# Reading a minibinder's interface with HypA

The starting design is a 72-residue minibinder that sits on HypA, a hydrogenase maturation factor from Enterobacteriaceae. A short strand near the binder's N-terminus pairs with a target strand, and a loop leads on to two helices that lie across the target's helical surface.

Target sequence: MHELSLAQGVIQLLEDQAATGHFQRITHVWLDVGALACVELSSLQFGLEVARRGTVASDAQFHIDIVPAQGWCFACNTAFRAEQHALPCPHCGSWEIQIDKGNAMRVREMEVE

Starting binder sequence: QPLSIDANKKTGLSGSPAEQRRQAIKVFNKFKDRMAEIEAAEGEISEAQKAEYRRIFEKHKADFIEQMRALQ

Folding the sequences together gives this model.
């Protein structure tokens, strides 16, 4: 239930923001989904469709962007695009790397009335 | 105003095992009820789209069952 729980969490976040900011209707939501988040997009979209019903986001247009995960190599001091878990630095082959797990999802921006 | 949810950590569940169980049941029941509405819809949702929703629902039903076993 990974994607469905994420969708519920997004909608709850939007509801909490509406309560704090005193707005009642959201027209647009921009979501960033990490490329390594292991999120099936159709599952996330279904989850959002269900979870948004009866909320401030019930009529919102959702914009979902897949964002690349990034790694840093300490051996050659370079950033790289992390396309898979558990691969070494693509530049030098070192395992002295740090990878953003690339499974973050965030609300980047919203437009409200 | 950027707002973040960390997709890596939890599937939106937190607290004691009993609280996690209740949250998971609540989420699953919302989707079960919506899936029943989708199956009952005539002419509003194509059969291809119903089949896709059914596939998604069955995947998450299997995950839910596994999750309930882990939270016992």
């Amino acid at each position: 239930m990974h994607e469905l729980s994420l969708a519920q969490g997004v909608i709850q976040l939007l509801e909490d923001q509406a309560a704090t900011g005193h707005f009642q209707r959201i027209t647009h939501v921009w979501l960033d989904v990490g490329a390594l988040a292991c999120v099936e997009l159709s599952s996330l979209q279904f989850g959002l469709e269900v979870a948004r019903r009866g909320t401030v986001a019930s009529d919102a247009q959702f914009h979902i962007d897949i964002v690349p995960a990034q790694g840093w190599c300490f051996a050659c001091n370079t950033a790289f695009r992390a396309e898979q878990h558990a691969l070494p630095c693509p530049h030098c082959g070192s395992w002295e790397i740090q990878i953003d797990k690339g499974n973050a999802m965030r609300v980047r921006e919203m437009e409200v009335e | 105003q950027p707002l973040s949810i960390d997709a890596n950590k939890k599937t939106g569940l937190s607290g004691s095992p009993a609280e996690q169980r209740r949250q998971a049941i609540k989420v699953f029941n919302k989707f079960k009820d919506r899936m029943a509405e989708i199956e009952a819809a005539e002419g509003e949702i194509s059969e291809a789209q119903k089949a896709e929703y059914r596939r998604i629902f069955e995947k998450h039903k299997a995950d839910f069952i596994e999750q309930m076993r882990a939270l016992q």

All structures and outcomes here are computed, and none has been measured. Each step makes one substitution in the best design so far, and it is carried forward only if the prediction improves.

## The helices and the target's N-terminal region

Problem: Binder Gln67, in helix 2, only grazes target Met1. What does Q67D do?

Solution: Predicted affinity increases greatly, and Q67D is carried forward. The binder repositions, with Asp67 resting against target His2 and hydrogen bonding to His2 and Ser5. The short carboxylate probably suits these hydrogen-bond donors.

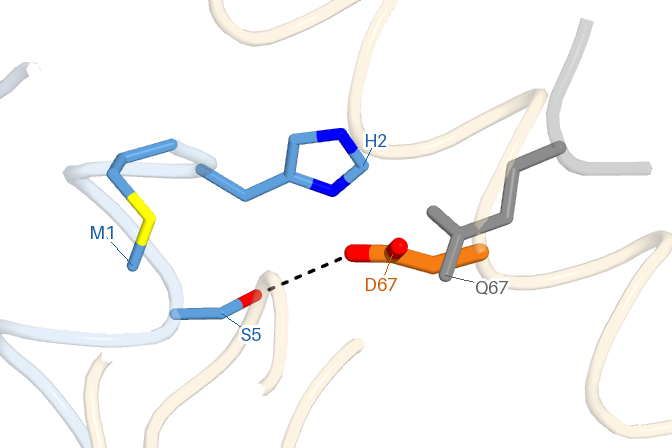
Q67D beside target Met1, His2 and Ser5, with the old side chain gray, the new one orange and target residues blue. Each close-up shows one of several predicted models, with close polar atoms joined by dashes; only those that persist from model to model count as bonds in the text.

Problem: Binder Val27, in helix 1, nestles against target Leu4, Gln8 and Ala51. How does V27M fare?

Solution: The variant is a poorer predicted binder. Met27 keeps the same partners, but binder Lys30 loses its hydrogen bonds to the target backbone. The longer side chain may crowd this spot.

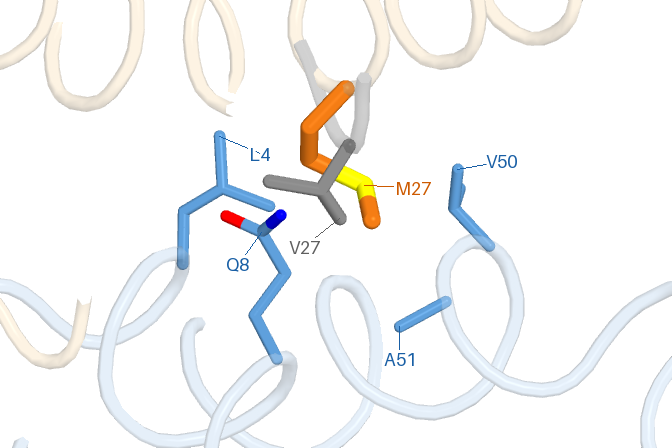
V27M among target Leu4, Gln8, Val50 and Ala51.

Problem: Binder Ala24, in helix 1, has no consistent contact with the target. What follows from A24L?

Solution: A24L is predicted to stabilize the complex and joins Q67D in the best design so far. Leu24 reaches target Ser5, and binder Ile5 gains a backbone hydrogen bond with target Ala104. Leucine likely fills space that alanine leaves open.

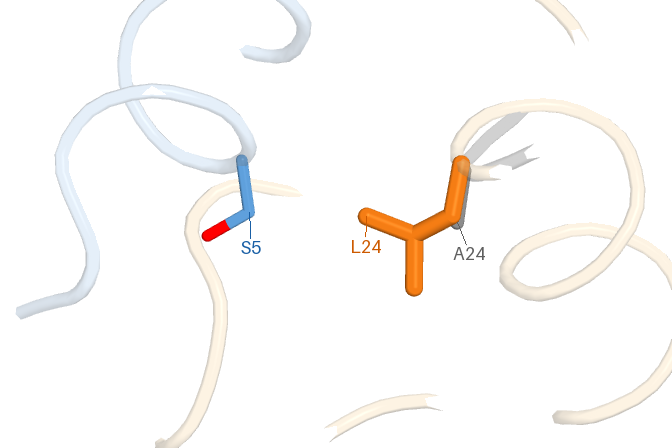
A24L next to target Ser5.

Problem: Neighboring binder Gln23 hydrogen bonds to target Gln8. What is the effect of Q23R?

Solution: Predicted affinity decreases. Arg23 instead lies against target Gln12 and hydrogen bonds to it, while the binder's strand loses contacts. Glutamine's shorter reach seems a better match.

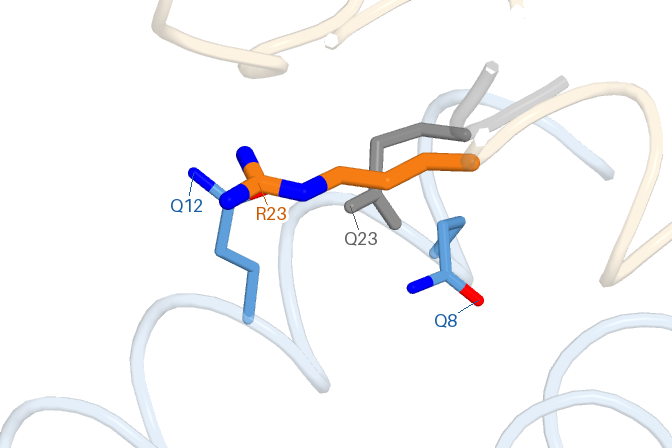
Q23R with target Gln8 and Gln12.

## The target's Phe46 patch and the binder's loop

Problem: Binder Ile56, in helix 2, rests on target Ser42, Ser43 and Phe46. How does I56F compare?

Solution: This design is expected to be a weaker binder. Phe56 touches the same residues, and the hydrogen bond from binder His60 moves from the backbone of target Ser43 to its side chain. These small changes do not clearly explain the result.

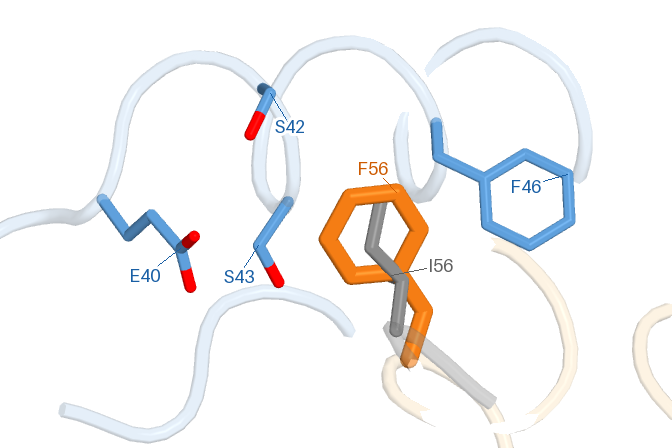
I56F beside target Glu40, Ser42, Ser43 and Phe46.

Problem: Binder Phe31, in helix 1, contacts target Leu4, Phe46 and Val50. What happens with F31L?

Solution: Predicted affinity is essentially unchanged, so Phe31 stays. Leu31 gives up target Leu4 but retains Phe46 and Val50, suggesting that a hydrophobic side chain can serve here without being aromatic.

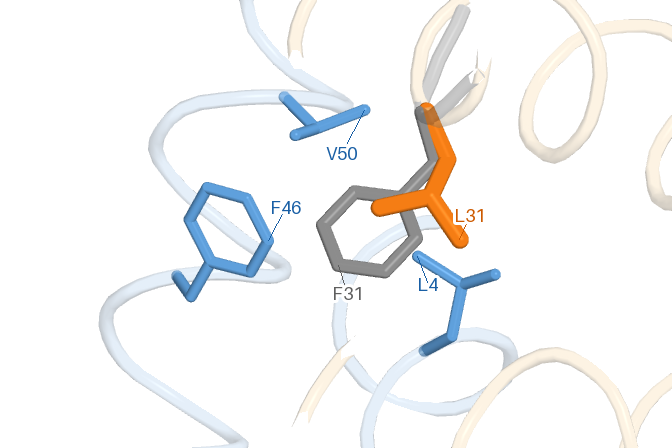
F31L among target Leu4, Phe46 and Val50.

Problem: Binder Thr11, in the loop, brushes target Met1 and Ser5. What does T11W bring?

Solution: Predicted affinity is far lower. Trp11 finds no lasting partner, the binder sits differently, and its Leu3 and Ser4 lose contacts along the target strand. The loop probably cannot house a bulky ring in its original arrangement.

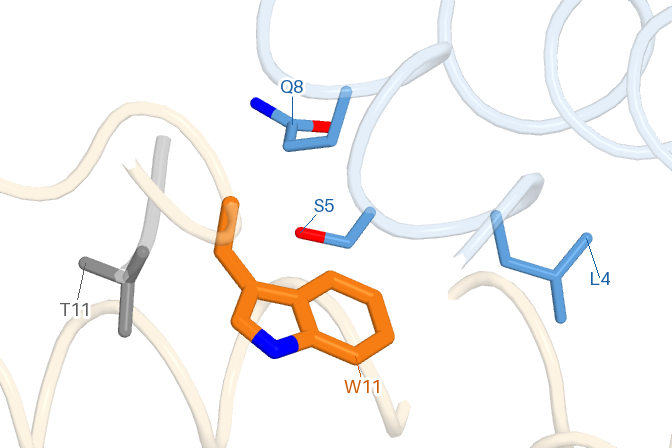
T11W near target Leu4, Ser5 and Gln8, with the old binder overlaid on the new pose.

## Helix 1 beside target Glu49 to Arg53

Problem: Binder Arg34 lies on target Phe46 and Val50 and forms a salt bridge with Glu49, close to the like charge of target Arg53. How does R34Y fare?

Solution: The substitution is predicted to destabilize the complex severely. Tyr34 touches all these residues but forms no salt bridge, and binder Ile56 loses target Ser42 and Ser43. The lost charge pair and the rigid ring may both contribute.

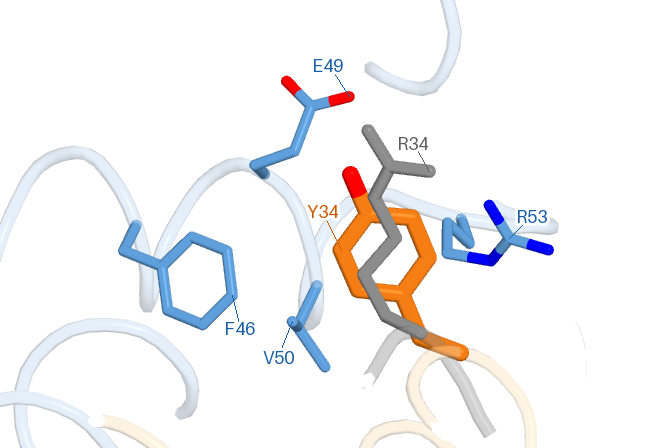
R34Y with target Phe46, Glu49, Val50 and Arg53.

Problem: R34M puts a flexible, neutral chain in place of the same arginine, the partner of target Glu49. What is the result?

Solution: Predicted affinity is lower. Met34 contacts target Phe46, Val50 and Arg53, again without the salt bridge. Both variants suggest that pairing with Glu49 outweighs any repulsion from Arg53.

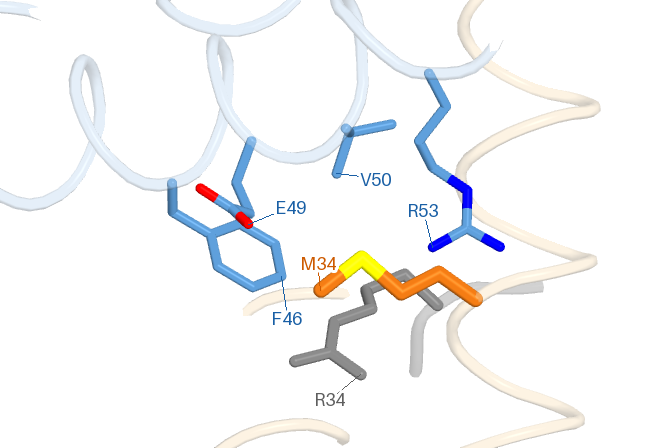
R34M with target Phe46, Glu49, Val50 and Arg53.

Problem: Binder Lys30 hydrogen bonds to the backbone of target Ala51 and Arg53. What does K30N do?

Solution: It gives a poorer predicted binder. Asn30 merely skims target Val50 and Arg53. Although asparagine can donate hydrogen bonds, it is probably too short to reach those backbone carbonyls.

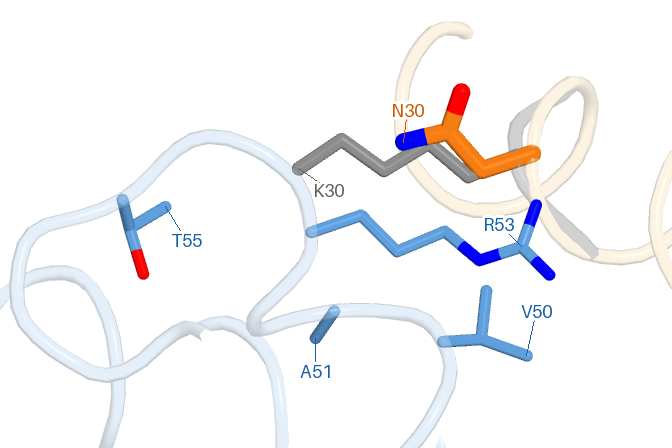
K30N near target Val50, Ala51, Arg53 and Thr55.

## The loop and the acidic side chains of helix 2

Problem: Binder Thr11 lightly touches target Met1 and Ser5. How does T11Y turn out?

Solution: Predicted affinity decreases. In a rearranged complex, Tyr11 contacts target Leu13, Met105, Arg106 and Val107 and hydrogen bonds to the backbone of the last two. Binder Leu3, however, loses its backbone pairing with Val107. As with tryptophan, a large ring here appears to unsettle the strand region.

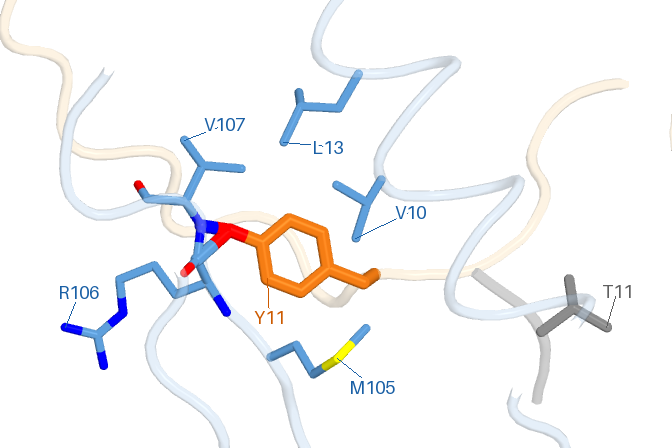
T11Y among target Val10, Leu13, Met105, Arg106 and Val107, with the old binder overlaid on the new pose.

Problem: Binder Glu52, in helix 2, makes only glancing contact with target Ser42. What comes of reversing its charge with E52K?

Solution: A weaker binder is expected. Lys52 remains just as marginal, while the binder's strand loses some contacts. Nothing in the local contacts explains the result.

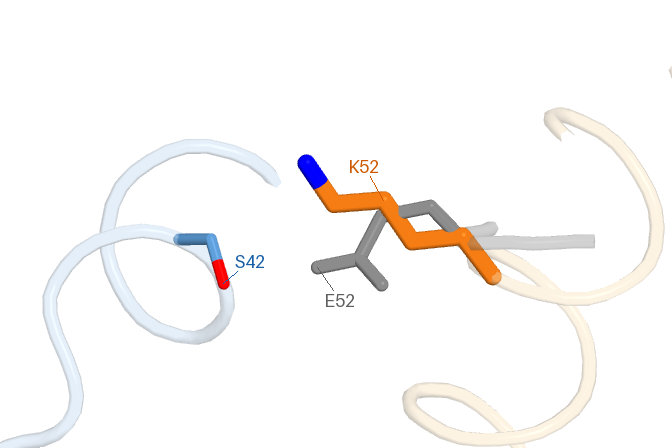
E52K next to target Ser42.

Problem: Binder Asp63 sits against target His2, near the like charge of target Glu3. What is the effect of D63Q?

Solution: Predicted affinity decreases sharply. Gln63 only grazes target Met1, His2 and Glu3. The fit of the short acidic side chain against His2 probably matters more than avoiding Glu3.

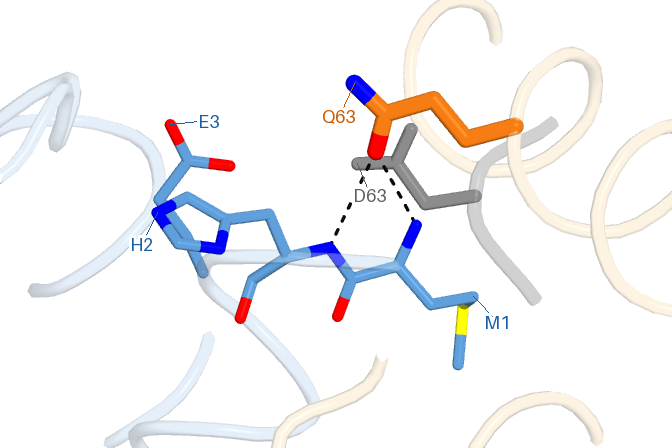
D63Q beside target Met1, His2 and Glu3.

Problem: Binder Leu13, in the loop, leans on target Gln8. What happens with L13Y?

Solution: L13Y is predicted to destabilize the complex. Tyr13 meets target Gln12 instead, and binder Leu3 switches its backbone pairing from target Val107 to Val112. The larger ring may push the strand into a less favorable alignment.

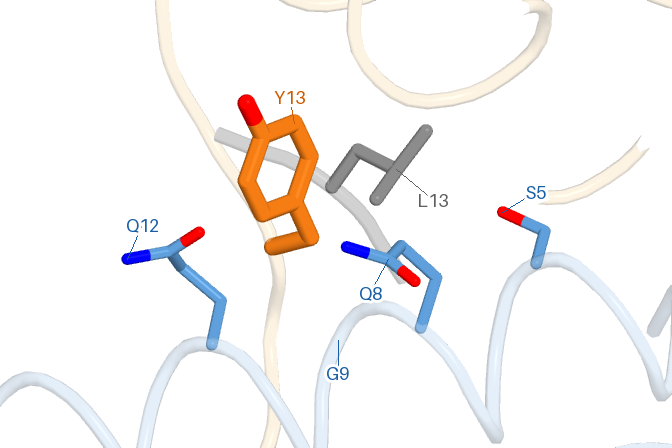
L13Y with target Ser5, Gln8, Gly9 and Gln12.

Problem: Binder Gly12 passes lightly over target Met1, Ser5, Leu6 and Gly9. How does G12N compare?

Solution: Predicted affinity is lower. Asn12 keeps only a faint contact with target Gly9, and binder Ser4 and Ile5 lose contacts. The loop may depend on glycine's small size or backbone freedom.

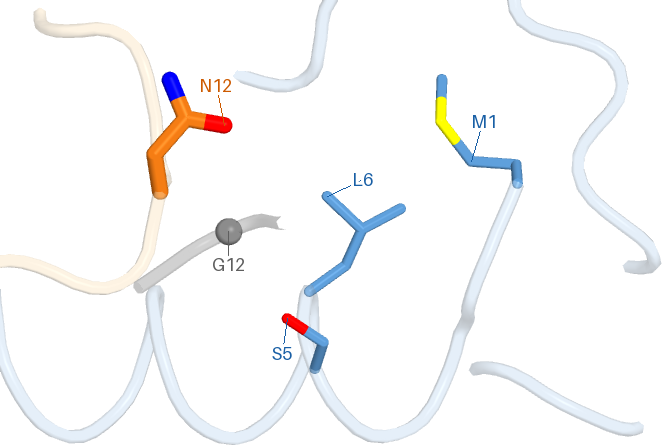
G12N near target Met1, Ser5 and Leu6.

## The binder's interface lysines

Problem: Binder Lys30 donates hydrogen bonds to the backbone of target Ala51 and Arg53. What follows from K30W?

Solution: The variant is a much poorer predicted binder. Trp30 lies on target Val50 and Ala51, and the binder settles differently. Like asparagine, tryptophan loses the backbone hydrogen bonds, and its bulk probably adds to the cost.

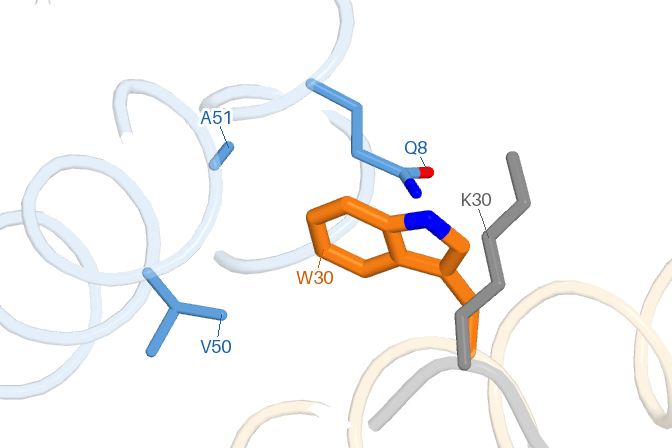
K30W beside target Gln8, Val50 and Ala51, with the old binder overlaid on the new pose.

Problem: Binder Lys59, in helix 2, forms a salt bridge with target Glu3. What does K59Y do?

Solution: This design is expected to be a far weaker binder. Tyr59 scarcely reaches target Met1, the binder moves, and its Leu3 comes away from target Gln17 and Val107. The charge pair likely helps hold the binder in place.

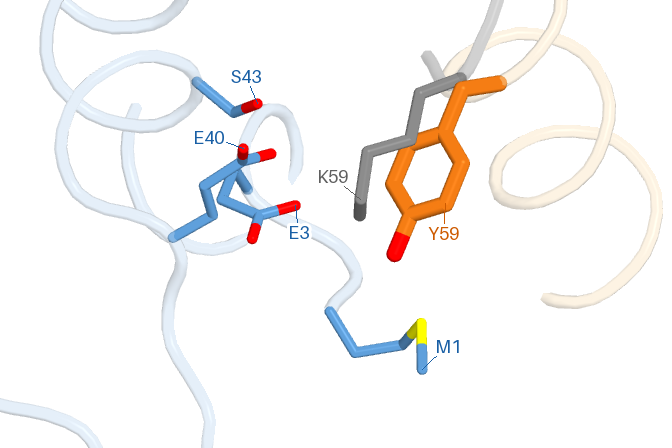
K59Y near target Met1, Glu3, Glu40 and Ser43, with the old binder overlaid on the new pose.

## The whole interface

The best design overall carries Q67D and A24L. Its predicted affinity is far higher than that of the starting design, and its interface is modelled with confidence.

Final binder sequence: QPLSIDANKKTGLSGSPAEQRRQLIKVFNKFKDRMAEIEAAEGEISEAQKAEYRRIFEKHKADFIEDMRALQ

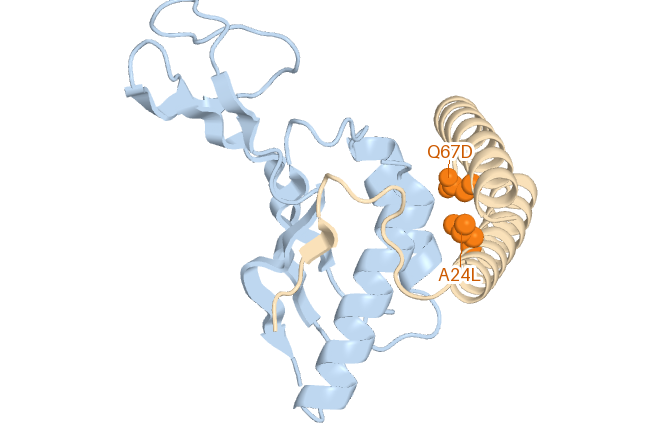
The final complex, with the target pale blue, the binder pale orange and the substituted side chains, Leu24 and Asp67, as orange spheres.

At the target's N-terminus, the predictions favor aspartates at binder positions 63 and 67 against His2, a lysine at 59 paired with Glu3, and a leucine at 24 reaching Ser5. Near target Gln8, they prefer binder Gln23 and the compact Val27 to the longer replacements tried.

Around target Phe46 and Val50, they favor hydrophobic side chains of fitting size: isoleucine at binder position 56, and phenylalanine or leucine at 31. At the rim of this patch they favor long, positive side chains, with binder Arg34 pairing with target Glu49 and binder Lys30 reaching the target backbone.

They also favor keeping binder Leu3 and Ile5 paired with the backbone of target Val107, Met105 and Ala104, and keeping glycine at loop position 12. The changes to avoid, on these predictions, are aromatic rings at binder positions 11 and 13 and neutral replacements for the charged side chains at 30, 34, 59 and 63, even where a like charge lies nearby.